Scientist: The target is a CdiI immunity protein domain-containing protein from Acidobacteriota.

Target sequence: MLKRRAAVKKRYGRFFDQVSEILFRNDPIGINFEDNTDEYEPEVETILPRLSECNSHEDVLLVVHEEFRKWFNGDAGPRTNYTRISQEIWDAWQRSELKSKTWQ

Starting minibinder: MKEKLLLKRGGFEVYLISEIDDYVNLRIQKGKNIYAYVRIRKDGTVIAFPKDPDAKGKDKKSVLKEIFAIFSEEELIEAVKAQ

A model of the two together, with the target as the first chain:
Amino acid sequence: MLKRRAAVKKRYGRFFDQVSEILFRNDPIGINFEDNTDEYEPEVETILPRLSECNSHEDVLLVVHEEFRKWFNGDAGPRTNYTRISQEIWDAWQRSELKSKTWQ
Amino acid sequence: MKEKLLLKRGGFEVYLISEIDDYVNLRIQKGKNIYAYVRIRKDGTVIAFPKDPDAKGKDKKSVLKEIFAIFSEEELIEAVKAQ
């Protein structure tokens, strides 16, 4: 059942697809194959809810690496493999309207 | 998060490496060389992601053919259910 992914996609809208594209393009696990552009969506759905806790790109780096460790254990590799990914996600997060929680 | 050996055949090993939400994530390897990751959903959907196992430019379609000649999709699903 993909109810969690659908709920996360609804809450985060276009931002979900932006993060999914960042992960696909950088391919930290090396699983790109043919046209599997949605390959990292399971990781996106566990990363996005944690972004409201982040106050810097370094916080995003820790979150992203931790989530990849949960999915892939040691195969996730060292944290430094995720530096570019976390910078791109942080930049996109700061541009999004989702960062502000005070409007709720 | 302890990995669990599910199957071993012809020098290949299949490990369950994570279970998150509706997904089971498997790694298929020969020795230290990772040949593929396989995600299995509770509905029986199987998605395989071949690797270049020793970084020598091995064709990923050939890697998939090799793996599925050893372990069928049905066999992988049954191994997950039996654990």

Colleague: All the structures here are computer predictions, and every outcome comes from comparing modelled interfaces rather than from measurement.

Scientist: What happens with Y37→V, in the binder's fourth strand?

Colleague: That design is expected to be a weaker binder, so Y37 stays. The tyrosine lies against the target's I29, I31, F72 and D75 and hydrogen-bonds to D75. Valine keeps only I31. The site seems to suit a large ring that covers hydrophobic side chains while offering a hydroxyl to the acid.

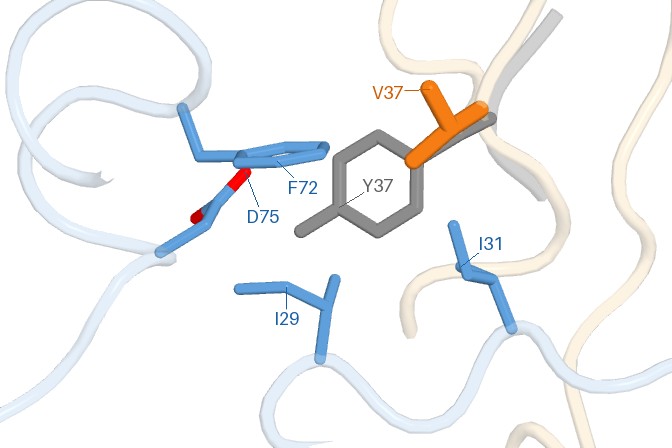
Binder Y37→V beside target I29, I31, F72 and D75, with the old side chain gray, the new one orange and target residues blue. Here and below, any dashes link polar atoms that lie close in one sampled model; the text counts only contacts that most of the models share.

Scientist: And R27→V, in the third strand?

Colleague: It is predicted to be highly damaging. The binder's R27 rests against target D75 and forms a salt bridge with it, whereas the short, uncharged valine makes no lasting contact. That charge pair is probably an anchor, and the arginine is kept.

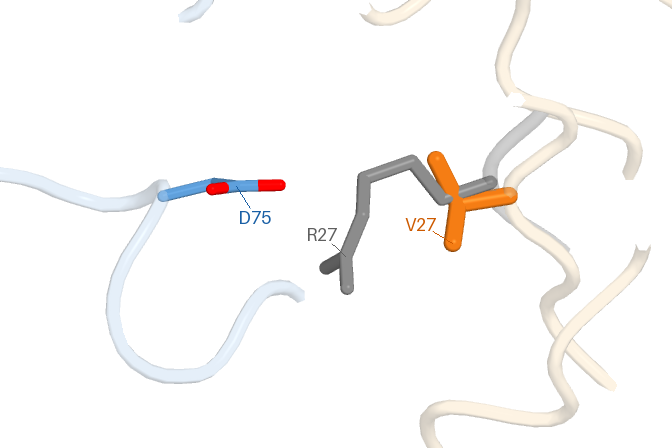
Binder R27→V with target D75.

Scientist: What about N25→V, on the same strand?

Colleague: This substitution is computed to be favorable and gives the best design so far. Asparagine hydrogen-bonds to the backbone of target W71, while valine makes a nonpolar contact with that tryptophan. Valine also suits β-strands, so shape and hydrophobicity may outweigh the lost bond. Elsewhere, the binder's M1 gains a backbone hydrogen bond to target N73, and its E3 comes near the like-charged target D75.

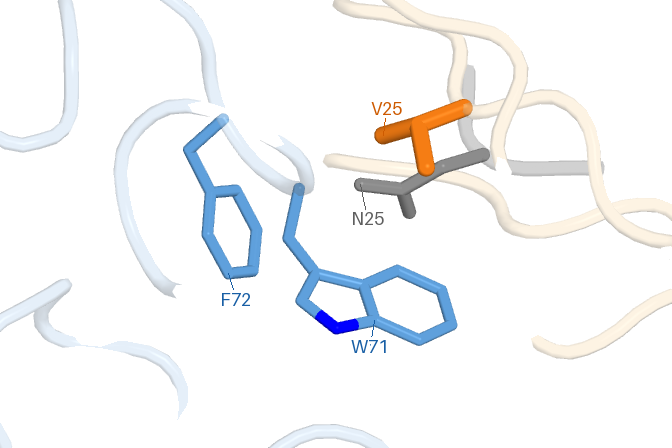
Binder N25→V with target W71 and F72.

Scientist: With V25 in place, how does S18→L in the second strand do alongside D21→R in the following loop?

Colleague: Expect a much weaker binder from that pair, and neither is carried forward. The binder's S18 touches target W71 and hydrogen-bonds to its backbone, and its D21 forms a salt bridge with target R4. The variant has no reliable predicted placement, so its contacts are unknown. Leucine might crowd the serine's site, or arginine might repel R4, but the effects can't be separated.

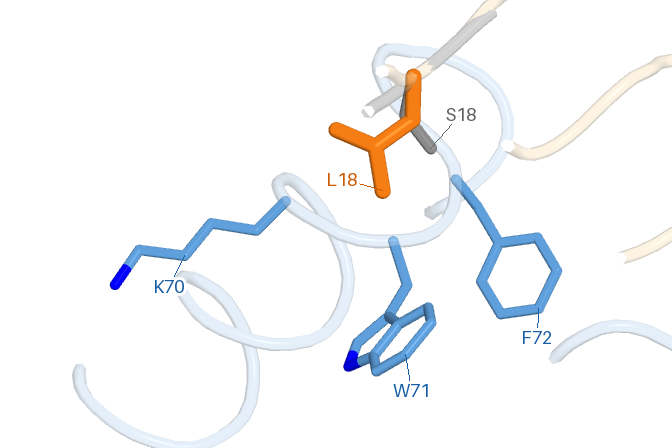
Binder S18→L, laid onto the earlier design's pose, with target K70, W71 and F72.

Scientist: What does D22→M do in that loop?

Colleague: It is predicted to be tolerated, without a gain, so D22 remains. Either side chain lies against the target's M1, which suggests little preference between acidic and hydrophobic there. The binder's I17 loses its backbone hydrogen bond to target N73, at no evident net cost.

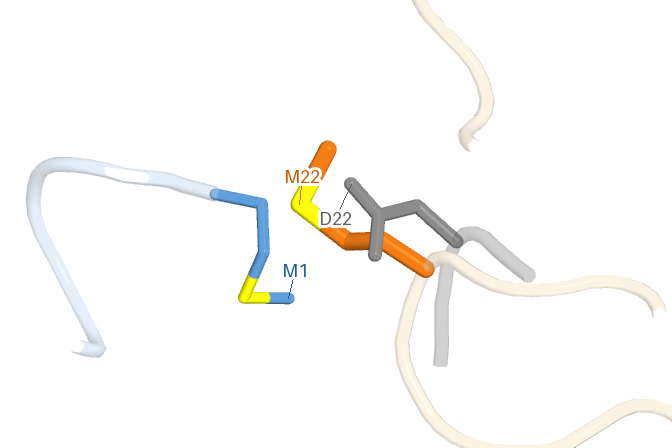
Binder D22→M with target M1.

Scientist: Suppose E3→L, near the binder's N-terminus, comes with V25→I.

Colleague: The pair is computed to be neutral and isn't kept. Isoleucine meets target W71 much as valine does. Leucine only grazes target N73, giving up the glutamate's hydrogen bond but also removing a negative charge near target D75, and those changes may cancel. The binder's M1 also loses its bond to N73, and its R39 loses touch with W71.

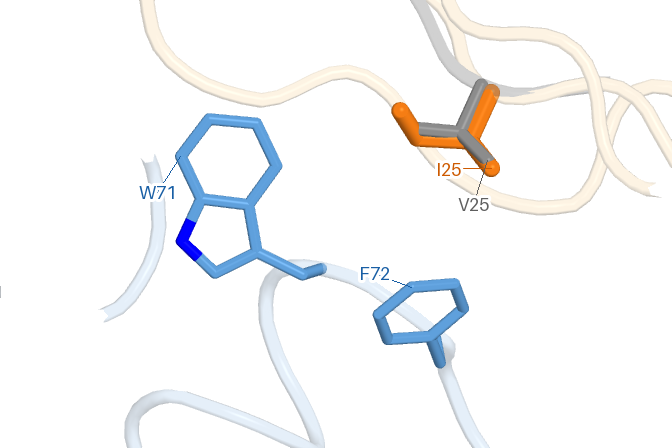
Binder V25→I with target W71 and F72.

Scientist: How about I34→V and R41→S, both in the fourth strand?

Colleague: The design is expected to bind about as well as the best design so far, which stands. Binder position 34 only brushes target D75 either way. R41 lies against target L2 and serine loses that contact, so it looks dispensable. Meanwhile, the binder's K51 gains contact with target G30, and its K61 loses a salt bridge to target E34.

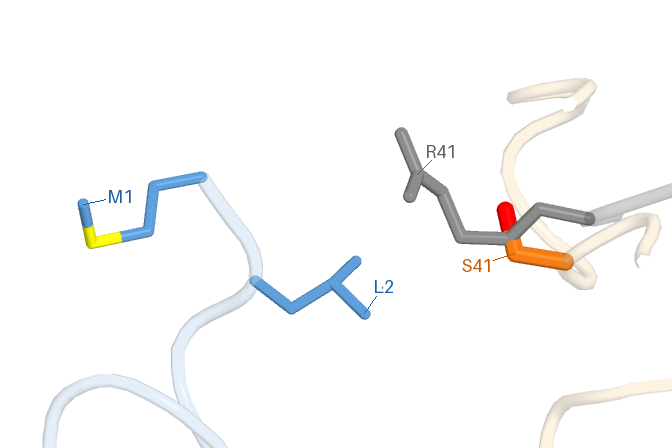
Binder R41→S with target M1 and L2.

Scientist: And F49→I in the fifth strand, with K60→F in the first helix?

Colleague: Together they are predicted to be advantageous, and both are carried forward. Isoleucine keeps the phenylalanine's contacts with target I31 and E39. At binder position 60, lysine touches target F33 and hydrogen-bonds to the backbone of N32, while the new ring lies against F33 and N36. The binder's A55 now reaches F33 as its L64 leaves it, and its K61 loses the bridge to target E34. Aromatic packing around F33 could explain the gain, though neither substitution is isolated.

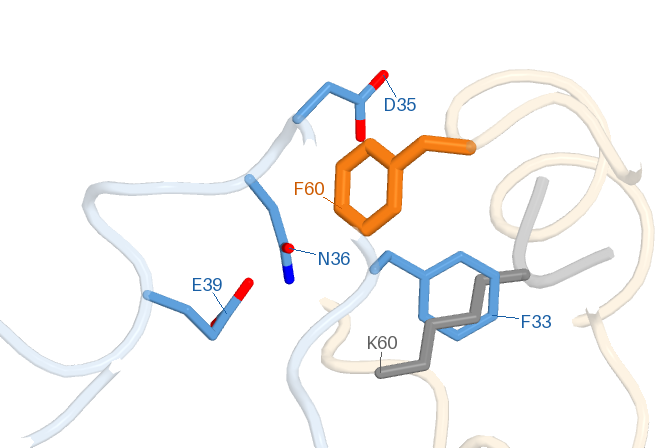
Binder K60→F, with the old binder laid onto the new pose, beside target F33, D35, N36 and E39.

Scientist: What comes of Y35→K and T45→R, in the fourth and fifth strands?

Colleague: They are predicted to be tolerated, but the best design so far is unchanged. Neither binder position holds a consistent contact with the target before or after, so the added positive charges apparently find no partner.

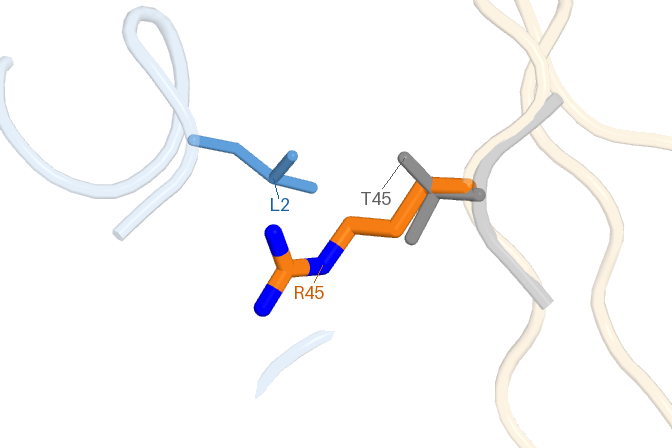
Binder T45→R with target L2.

Scientist: What if V25→F is combined with F60→M?

Colleague: That is computed to be strongly unfavorable, so V25 and F60 stay. The binder's F25 reaches target F72 as well as W71, and its M60 still touches target F33 and N36. At the binder's N-terminus, M1 loses its bond to target N73 and E3 moves away from target D75. The contacts don't clearly explain the drop. A ring may be too bulky at 25, or methionine a poor replacement for one at 60.

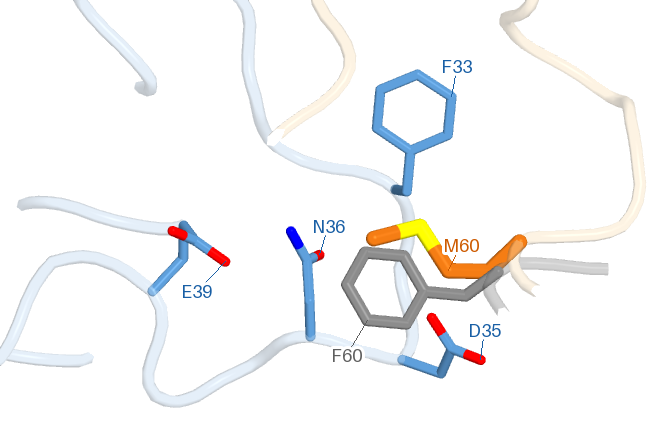
Binder F60→M with target F33, D35, N36 and E39.

Scientist: How do Y23→L in the third strand and P50→D in the fifth fare together?

Colleague: This design is expected to be a far weaker binder and is set aside. Leucine keeps the tyrosine's contact with target W71. Proline lies against target F33, but aspartate instead puts a charge by the hydrophobic I31 and close to the acidic E39. The binder's I49 loses both those target residues, and its D21 loses target R4, although its S18 gains contact with W71. The misplaced acid is a plausible cause, but Y23→L may contribute.

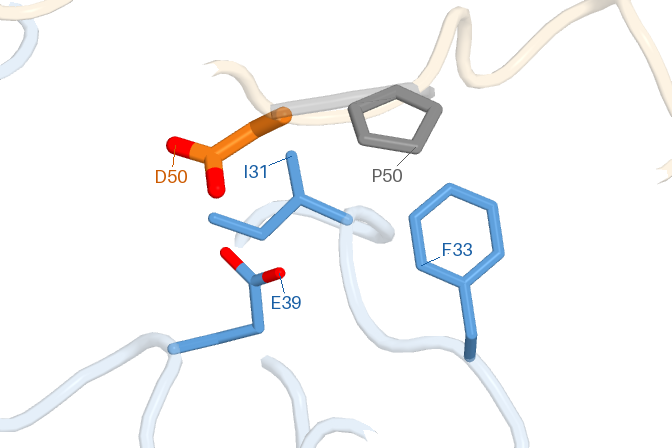
Binder P50→D with target I31, F33 and E39.

Scientist: What about R39→K alone, in the fourth strand?

Colleague: It is predicted to be severely damaging, so R39 is retained. The arginine forms a salt bridge with target E43, lies against P42 and hydrogen-bonds to the backbone of E39. Lysine keeps the bridge and touches target W71, but loses the P42 contact and the backbone bond. Charge alone seems insufficient, since arginine's broad, flat tip can serve several partners at once.

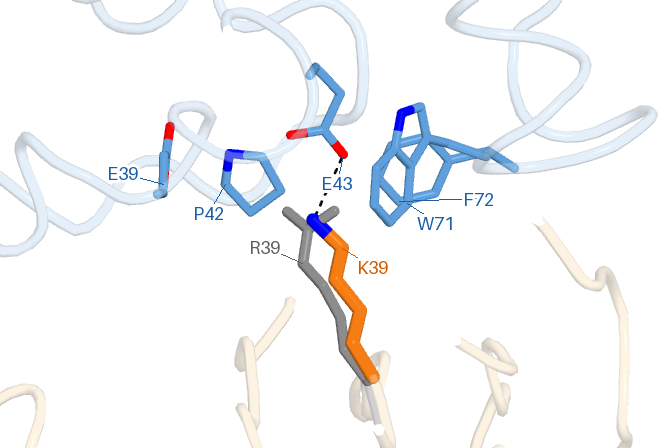
Binder R39→K with target E39, P42, E43, W71 and F72.

Scientist: And I49→A with D52→K, in the loop after the fifth strand?

Colleague: The combination is computed to be neutral and isn't adopted. Alanine still touches target I31 and E39. The binder's D52 only skims target F33, whereas K52 rests against it and makes a backbone-to-backbone hydrogen bond with target G30. The binder's P53 also takes over from A55 against F33. The new contacts bring no apparent net benefit.

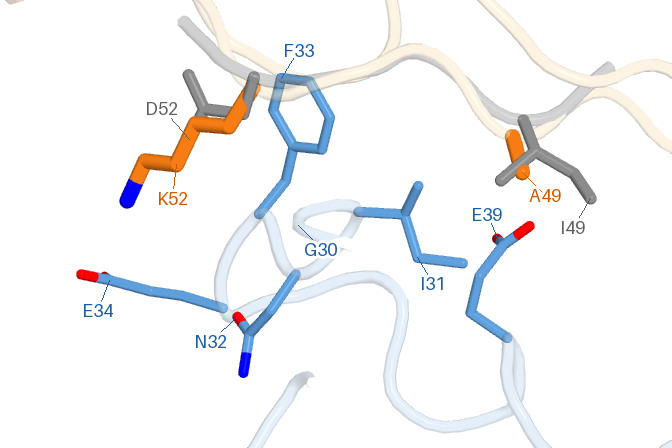
Binder D52→K and I49→A with target G30, I31, N32, F33, E34 and E39.

Scientist: What does I49→A do by itself?

Colleague: It is predicted to be tolerated, with no improvement, so I49 stays. Even a methyl group keeps contact with target I31 and E39, suggesting that bulk isn't needed here. It also implies that D52→K is not masking a loss in the paired design.

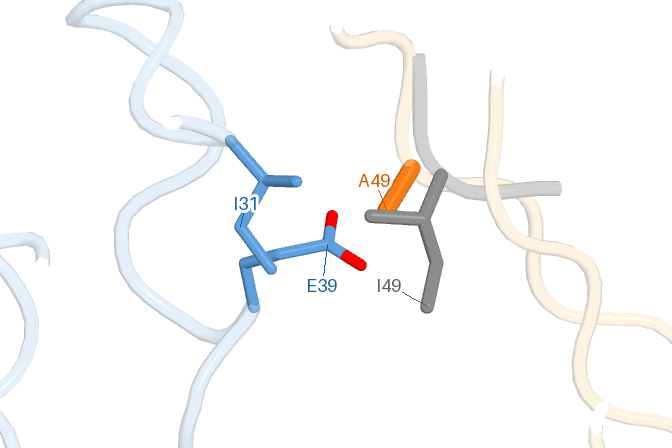
Binder I49→A with target I31 and E39.

Scientist: How about D21→Q in the loop, with I40→V in the fourth strand?

Colleague: That design is expected to be a stronger binder and becomes the best design so far. Glutamine gives up the aspartate's salt bridge with target R4 and settles against target T46. A neutral residue may suit a spot that also has the acidic target E45 nearby. Binder position 40 has no lasting target contact either way, but it could affect the binder's own packing, so the credit stays with the pair.

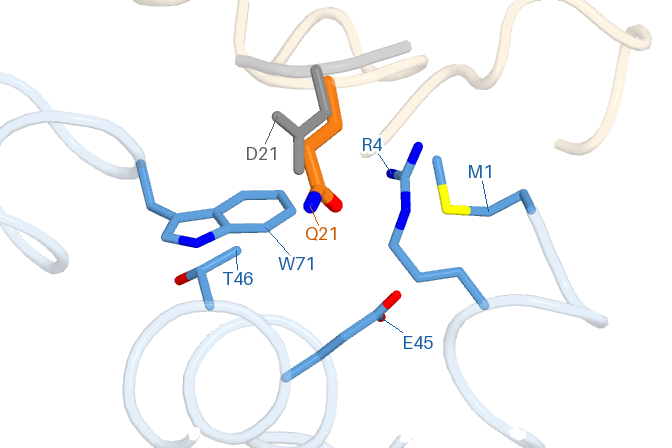
Binder D21→Q with target M1, R4, E45, T46 and W71.

Scientist: Building on that, what of I20→Q in the second strand and the loop substitution K56→V?

Colleague: They are computed to be very unfavorable, and both are dropped. Glutamine keeps the isoleucine's contacts with target K70 and W71 and adds a hydrogen bond to the K70 backbone, while valine loses the lysine's faint touch on target F33. The binder's I17, Q21 and A55 lose their links to target N73, T46 and F33, respectively. Its S18 and Y23 gain contact with target W71 and P42, and its D22 nears the like-charged target E45. A polar residue beside W71 may unsettle the fit, though K56→V can't be excluded.

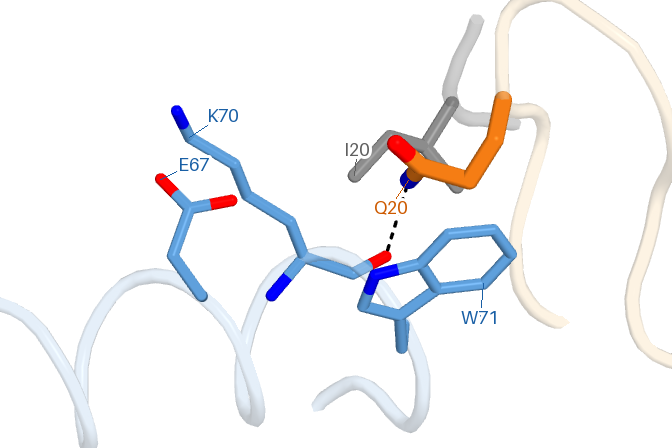
Binder I20→Q with target E67, K70 and W71.

Scientist: And K51→L, in the loop after the fifth strand?

Colleague: It is predicted to be damaging, so K51 stays. Lysine hydrogen-bonds to the backbone of target I29, while leucine only brushes I29, G30 and I31. Its side chain can't donate a hydrogen bond and apparently gains too little hydrophobic contact to compensate.

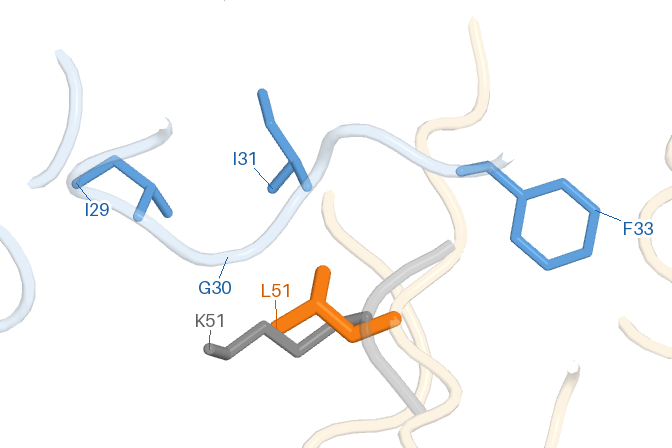
Binder K51→L with target I29, G30, I31 and F33.

Scientist: Which design is best overall?

Colleague: The one carrying D21→Q, N25→V, I40→V, F49→I and K60→F. It is expected to be a much stronger binder than the starting design, and its interface is predicted with confidence.

Final sequence: MKEKLLLKRGGFEVYLISEIQDYVVLRIQKGKNIYAYVRVRKDGTVIAIPKDPDAKGKDFKSVLKEIFAIFSEEELIEAVKAQ

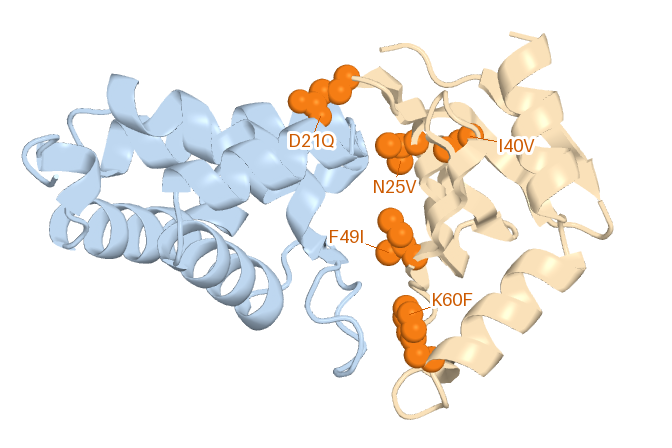
The final complex, with the target pale blue, the binder pale orange and side chains that differ from the start as orange spheres.

Scientist: So what does this target want from a binder?

Colleague: The predictions favor hydrophobic contact around target W71, F72, I31 and F33, held in place by specific polar groups. Single substitutions give the clearest evidence. They support arginine at binder position 27 for target D75, and arginine at 39 for target E43, P42 and the E39 backbone. They also support tyrosine at 37 to span target I29, I31, F72 and D75, a compact hydrophobic residue at 25 against target W71, and lysine at 51 for the target's I29 backbone.

Paired substitutions suggest, less firmly, keeping the binder's S18, I20 and Y23 beside target W71, its P50 and F60 against target F33, and a neutral Q21 by target T46. Binder positions 22 and 49 look permissive, as do 34, 35, 41, 45 and 52 in the combinations tried.

The predictions argue against shrinking the binder's R27 or Y37, swapping R39 for lysine, or replacing K51 with leucine. More tentatively, they disfavor extra bulk at binder position 18, an aromatic ring at 25, a polar residue at 20, a positive charge at 21 near target R4, and an acid at 50 near target E39.